The binder studied here covered a largely helical surface of RedD, a protein from Stigmatella. On this surface, a tryptophan and a run of leucine, methionine and alanine side chains lay among charged and polar groups. All structures and binding effects described below came from prediction rather than measurement.

Target sequence, possibly a single domain of RedD: MLKECNVLLVDSEDAELGATGTMLSGHFQLRLANSGETALGLLEKQSFDVLCTNLKLPRRNGLQLLRLASGFHPQIASVLIADNREYWECCAPQERQGTFSLLFKPFTPDELISTIWRAMAMVNLKRALANNSQSREKPRRLEQLPPTPSDLVTP

Starting binder, 85 residues: QEFSIEELEKKLKNSGNKKKVRKYIVKAIKQLKALLKAYEEKGISFMSEEDYEFFKEMYKQLKELIKKDLEEDGEDEDFEDVFKD

In the starting model, the binder's second helix lay along the target from Asp110 to Ala128. Its first helix reached target Leu129, and its third met target Arg118, Met122 and Leu125. A script chose replacements in the binder, and each variant was compared with the incumbent, the best design up to that point.

## Variant 1: positions 7, 28 and 51

Glu7→Arg + Ala28→Leu + Asp51→Asn was predicted to bind far worse than the starting design. The binder adopted a different pose, with Leu28 against target Leu129 and Leu145 instead of Leu125. Asp51 had formed a salt bridge with target Arg118 and hydrogen bonds with Ser150, whereas neutral Asn51 met target Thr99 and Lys126. Arg7 found no lasting partner. Either added bulk or lost charge could have displaced the binder.

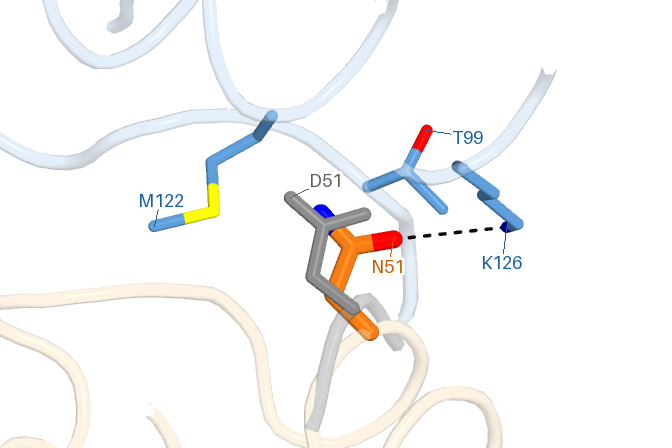
Asp51→Asn near target Thr99, Met122 and Lys126, with the old binder overlaid on the new pose (old side chain gray, new orange, target residues blue). Dashes in these pictures mark polar contacts in a single prediction; the discussion ignores those that don't recur across predictions.

## Variant 2: positions 8, 38 and 50

Predicted binding was greatly reduced by Leu8→Phe + Ala38→Asp + Glu50→Leu. No reliable pose emerged. Previously, Leu8 had rested on target Leu129, Glu50 had met Pro149, and Ala38 had grazed Trp117. A carboxylate beside that tryptophan may have been unfavorable, but its effect could not be separated from the others.

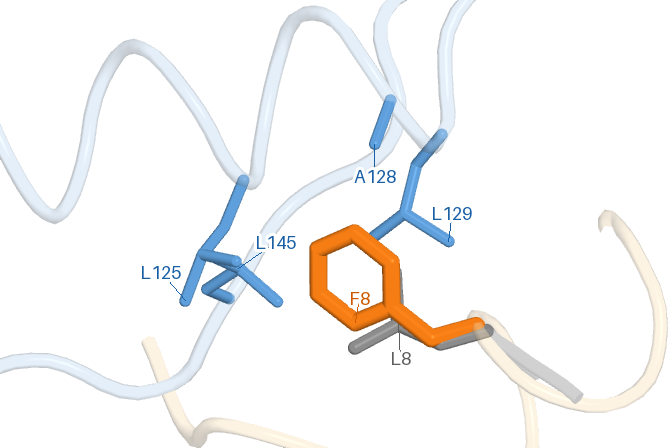
Leu8→Phe, superimposed on the earlier pose, with target Leu125, Ala128, Leu129 and Leu145.

## Variant 3: positions 17, 45 and 51

With Asn17→Ser + Ser45→Asn + Asp51→Gly, the binder was predicted to bind much worse. It could not be placed with confidence. The loop residues Asn17 and Ser45 had made little or no contact, so the clearest chemical loss was the carboxylate that had paired with target Arg118, although this did not establish the cause.

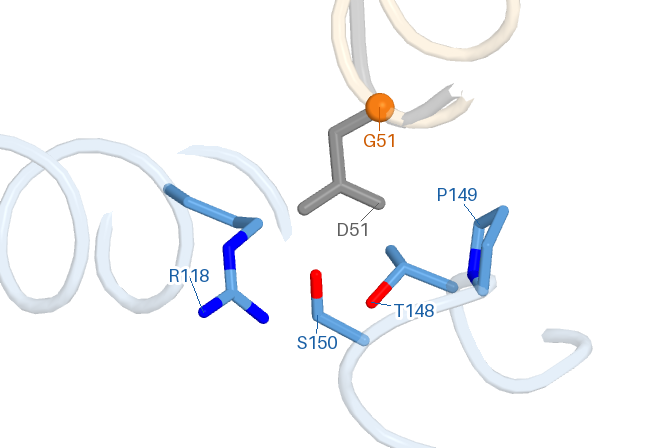
Asp51→Gly, superimposed on the earlier pose, with target Arg118, Thr148, Pro149 and Ser150.

## Variant 4: positions 24, 31 and 38

Tyr24→Asn + Gln31→Tyr + Ala38→Met improved predicted binding, and this variant became the incumbent. Tyr31 gave up the glutamine's hydrogen bonds to target Ala121 and Asn124, but retained packing against Leu2, Met120 and Ala121 and added Trp117. Met38 lay against the same tryptophan, which alanine had scarcely reached, while Asn24 preserved contact with target Arg127 and Ala128. Fuller coverage of the nonpolar patch plausibly outweighed the lost hydrogen bonds, including one from the binder's Phe46 backbone to target Ser114.

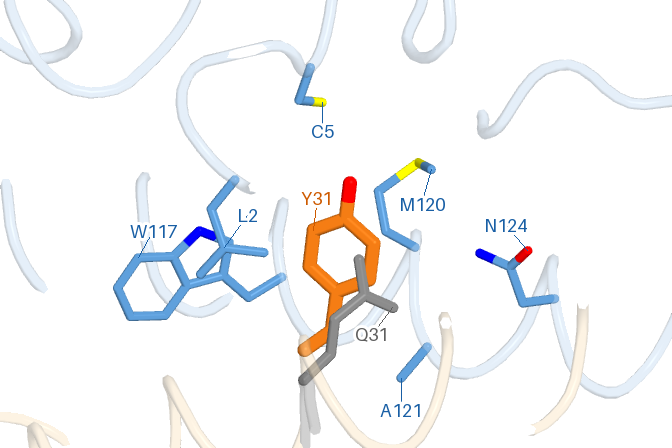
Gln31→Tyr among target Leu2, Trp117, Met120, Ala121 and Asn124.

## Variant 5: positions 7, 24 and 31

Glu7→Gln + Asn24→Ser + Tyr31→Gln was predicted to bind far worse than the new incumbent. Binder positions 7 and 24 kept their contacts, and the Phe46 hydrogen bond returned. The restored glutamine, however, touched target Met120 and Ala121 without reaching Leu2 or Trp117, suggesting that the ring's broader coverage had mattered.

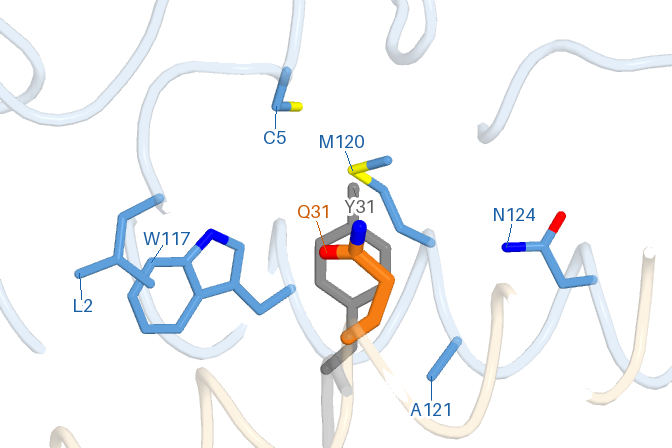
Tyr31→Gln beside target Leu2, Trp117, Met120 and Ala121.

## Variant 6: positions 24, 32 and 51

A large reduction in predicted binding followed Asn24→Gln + Leu32→Ile + Asp51→Leu. The pose shifted: Gln24 left target Arg127 and Ala128 for Leu129 and the Ala130 backbone, and Ile32 met Leu125 instead of Ala121. Leu51 touched target Arg118 but could not pair with its charge, and binder Phe55 lost contact with that arginine. The damage may therefore have been spread across both helices.

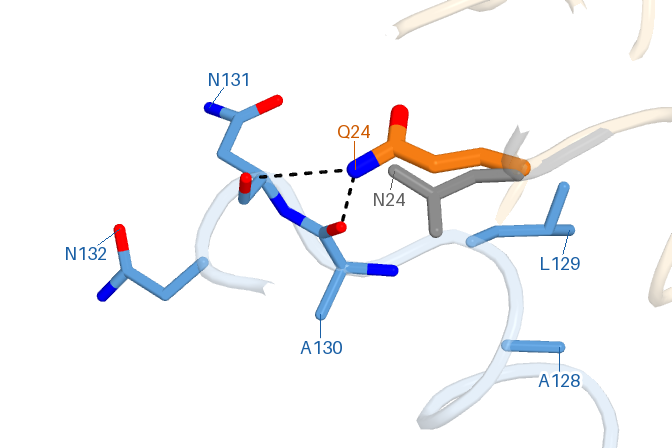
Asn24→Gln near target Ala128, Leu129 and Ala130, with the old binder overlaid on the new pose.

## Variant 7: positions 24 and 51

The pair Asn24→Phe + Asp51→Asn was predicted to bind much worse. The model gave no dependable pose. Asn51 removed the charge facing target Arg118, while Phe24 introduced a ring where asparagine had met Arg127 and Ala128. Since the starting design had accommodated tyrosine there, size alone was an unconvincing explanation.

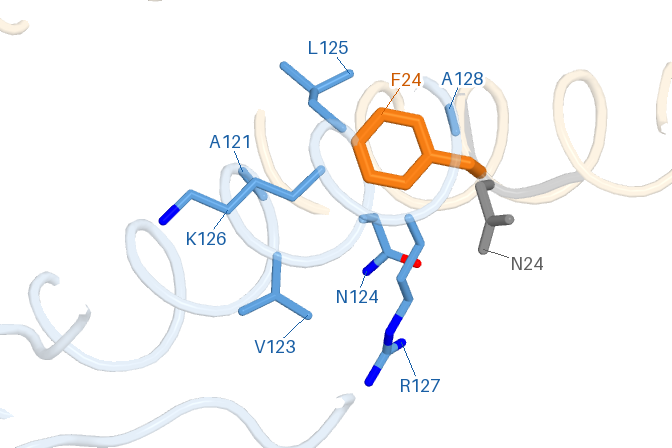
Asn24→Phe, superimposed on the earlier pose, with target Asn124, Arg127 and Ala128.

## Variant 8: positions 28, 31 and 34

For Ala28→Leu + Tyr31→Phe + Ala34→Trp, predicted binding fell sharply. The binder's placement was uncertain. Ala28 had sat against target Ala121 and Leu125, and Ala34 against Trp117, so enlarging both may have prevented the helices from approaching closely. At position 31, the ring lost only its hydroxyl.

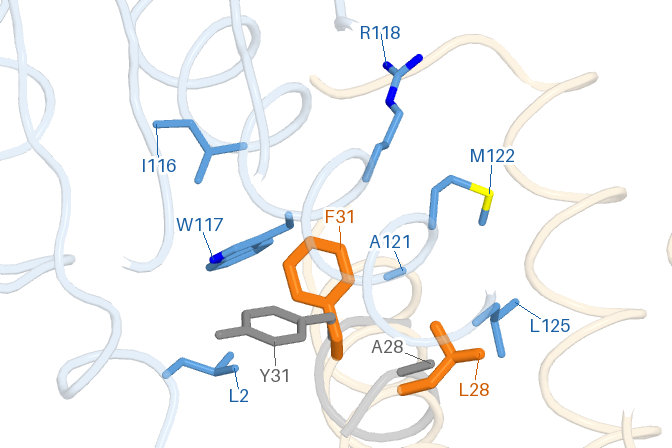
Tyr31→Phe and Ala28→Leu, superimposed on the earlier pose, with target Leu2, Trp117, Ala121 and Leu125.

## Variant 9: positions 45 and 47

Ser45→Gly + Met47→Lys was predicted to bind better, and both replacements were carried into the next incumbent. The original loop residues had only brushed the target. In a shifted pose, the Gly45 backbone formed a hydrogen bond with target Arg118, and binder Ile44 settled against Asp110 and Glu111. Lys47 made no persistent contact. Glycine's conformational freedom may have let the loop fit more closely, though neither replacement was tested alone.

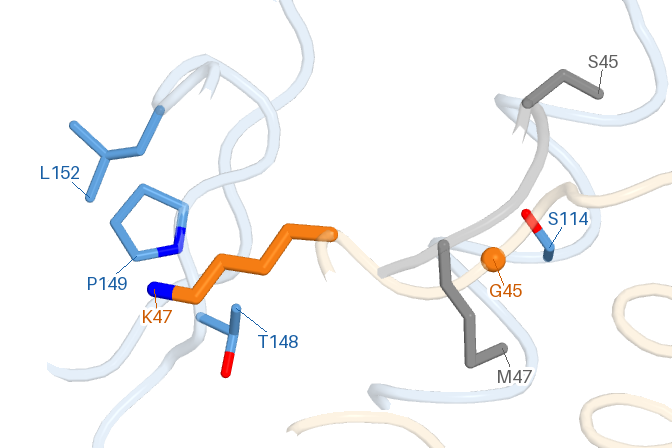
Met47→Lys and Ser45→Gly near target Ser114, Thr148 and Pro149, with the old binder overlaid on the new pose.

## Variant 10: positions 38 and 44

Met38→Gln + Ile44→Val left predicted binding essentially unchanged, and the incumbent was retained. Gln38 still lay on target Trp117 but no longer reached Asp110, and Val44 kept the isoleucine's contacts with Asp110 and Glu111. This edge of the interface apparently tolerated modest changes in size and polarity.

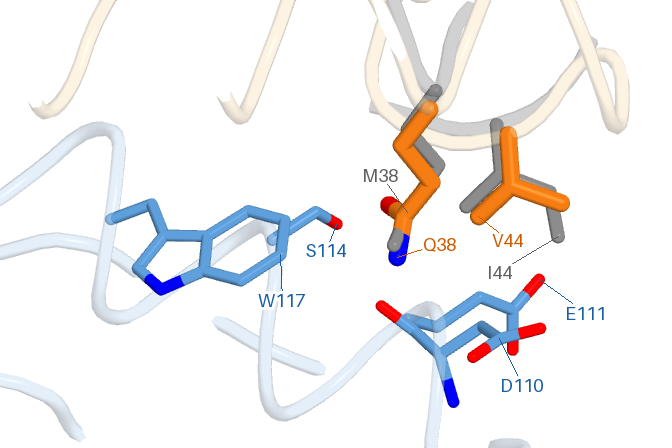
Ile44→Val and Met38→Gln with target Asp110, Glu111, Ser114 and Trp117.

## Variant 11: positions 11, 24 and 31

Predicted binding dropped steeply with Lys11→Ile + Asn24→Gly + Tyr31→Asp. No credible pose was obtained. Isoleucine could not reproduce the lysine's hydrogen bond to the target Leu129 backbone, glycine tends to destabilize helices, and aspartate put a charge where tyrosine had covered the nonpolar patch. Any of these could have contributed.

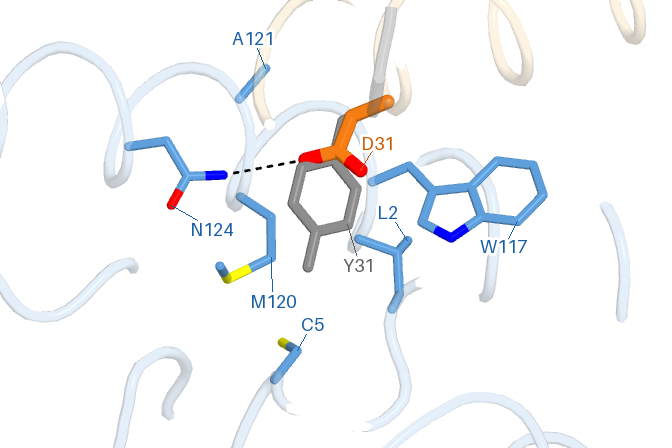
Tyr31→Asp with target Leu2, Trp117, Met120 and Ala121.

## Variant 12: positions 28 and 31

Ala28→Met + Tyr31→Met was predicted to bind far worse. Met31 missed target Trp117, and Met28 exchanged Ala121 for Asn124 while still touching Leu125. Although binder Leu8 gained target Ala128, the third helix lost the contacts of Phe55 with target Arg118 and Leu62 with target Leu125. This was consistent with a bulky residue at position 28 prying the surfaces apart, compounded by loss of the ring.

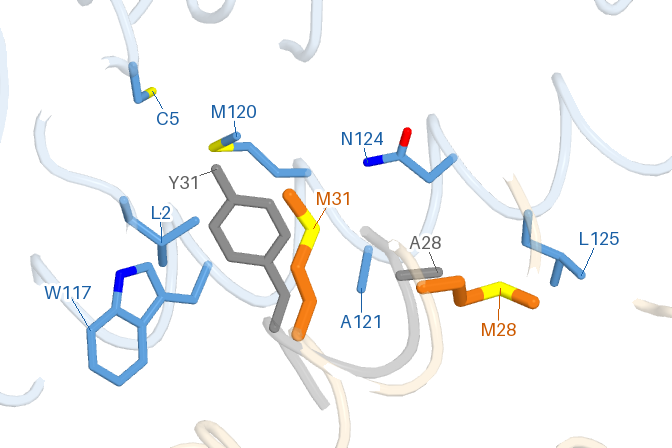
Tyr31→Met and Ala28→Met with target Trp117, Ala121, Asn124 and Leu125.

## Variant 13: positions 15 and 27

After Ser15→Thr + Lys27→Glu, predicted binding was about the same, and neither replacement was kept. Glu27 leaned on target Asn124 as lysine had, and Thr15 lost only a marginal contact with Asn131. The neutral partner probably explained why reversing the charge at position 27 mattered so little.

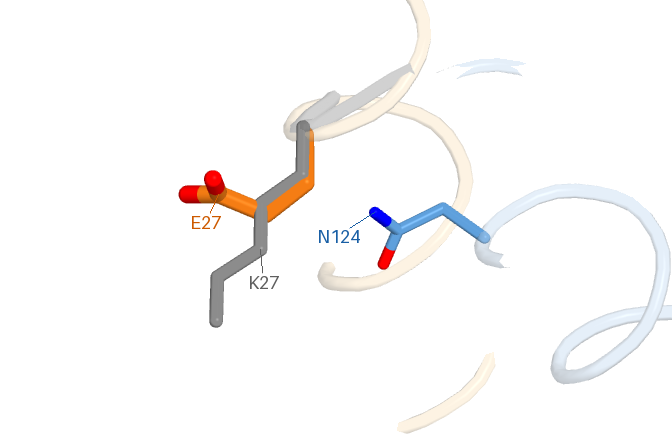
Lys27→Glu next to target Asn124.

## Variant 14: positions 8, 31 and 46

The variant carrying Leu8→Tyr + Tyr31→Phe + Phe46→Lys was predicted to bind worse. Phe31 preserved the tyrosine's packing, and Lys46 lost only a glancing contact with target Arg118. Tyr8 spread from target Leu129 onto Leu125 and Ala128, and binder Lys11 and Met38 also gained contacts. However, Lys11 lost its hydrogen bond to the target Leu129 backbone, and Ile44 parted from target Glu111. These losses at opposite ends of the interface may have outweighed the additional packing.

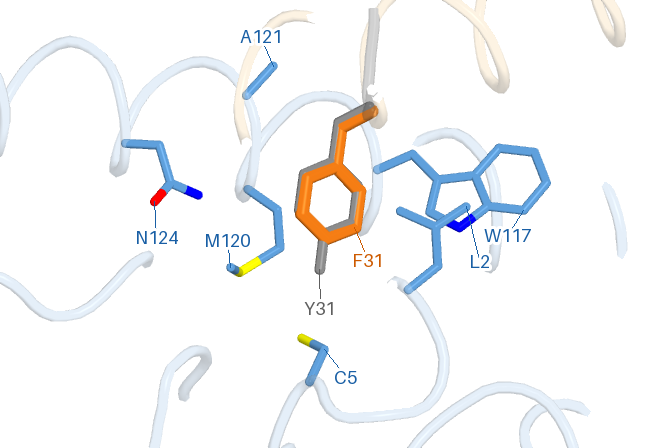
Tyr31→Phe among target Leu2, Trp117, Met120 and Ala121.

## Variant 15: positions 1, 30 and 31

Gln1→Leu + Lys30→Tyr + Tyr31→Lys greatly reduced predicted binding. Neither Leu1 nor Tyr30 engaged the target steadily. Lys31 formed a hydrogen bond with target Asn124 and still touched Trp117, Met120 and Ala121, but lost Leu2. Binder Ala34 and Met38 also came away from the tryptophan, suggesting that a flexible, charged chain supported the surrounding packing less well than a ring.

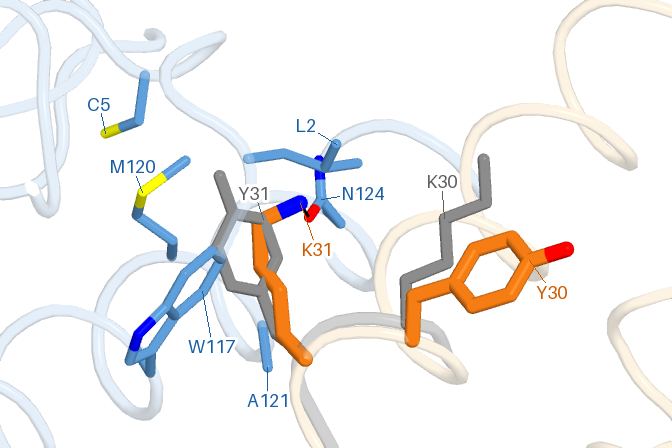
Tyr31→Lys and Lys30→Tyr with target Leu2, Trp117, Met120 and Asn124.

## Variant 16: positions 47 and 51

With Lys47→Asp + Asp51→Gly, predicted binding was practically unchanged, so the incumbent stayed. Neither new residue held a steady contact, and the salt bridge to target Arg118 disappeared. The contacts did not explain why earlier variants lacking Asp51 had fared so much worse. Their accompanying replacements may have been responsible, or the remodelled loop and nearby Asp47 may have compensated here.

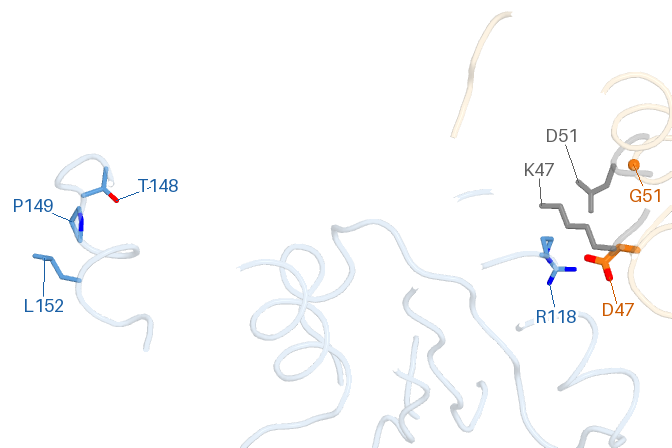
Lys47→Asp and Asp51→Gly with target Arg118, Thr148, Pro149 and Leu152.

## The final design and the target's preferences

The best design overall was variant 9, which carried Tyr24→Asn + Gln31→Tyr + Ala38→Met + Ser45→Gly + Met47→Lys. It was predicted to bind far better than the starting design, with a confidently modelled interface.

Final sequence: QEFSIEELEKKLKNSGNKKKVRKNIVKAIKYLKALLKMYEEKGIGFKSEEDYEFFKEMYKQLKELIKKDLEEDGEDEDFEDVFKD

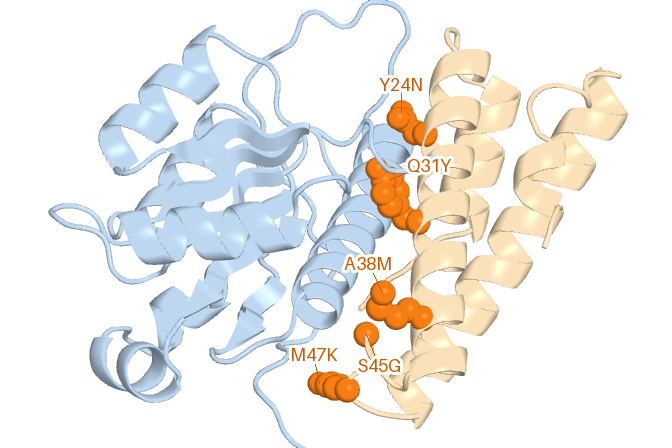
The final complex, with the target pale blue, the binder pale orange and side chains differing from the start as orange spheres.

Because replacements always came in groups, the preferences of individual positions remained inferences. The predictions favored an aromatic residue at binder position 31, spanning target Leu2, Trp117, Met120 and Ala121; tyrosine served best, and phenylalanine made the same contacts. They favored alanine at positions 28 and 34, and methionine or glutamine at 38 against target Trp117. Binder Leu32, Leu35, Phe55, Met58 and Leu62 supplied the hydrophobic packing along the target helix.

At one end, the favored arrangement retained binder Leu8 and Lys11 against target Leu129. At the other, it combined isoleucine or valine at 44 with Gly45, whose backbone met target Arg118. Binder Lys42 and Asp51 complemented target Asp110 and Arg118, although Asp51 was dispensable in one setting, and position 27 accepted either charge. The predictions argued chiefly against enlarging the closely packed alanines and against replacing the ring at position 31 with a charged, small or flexible side chain.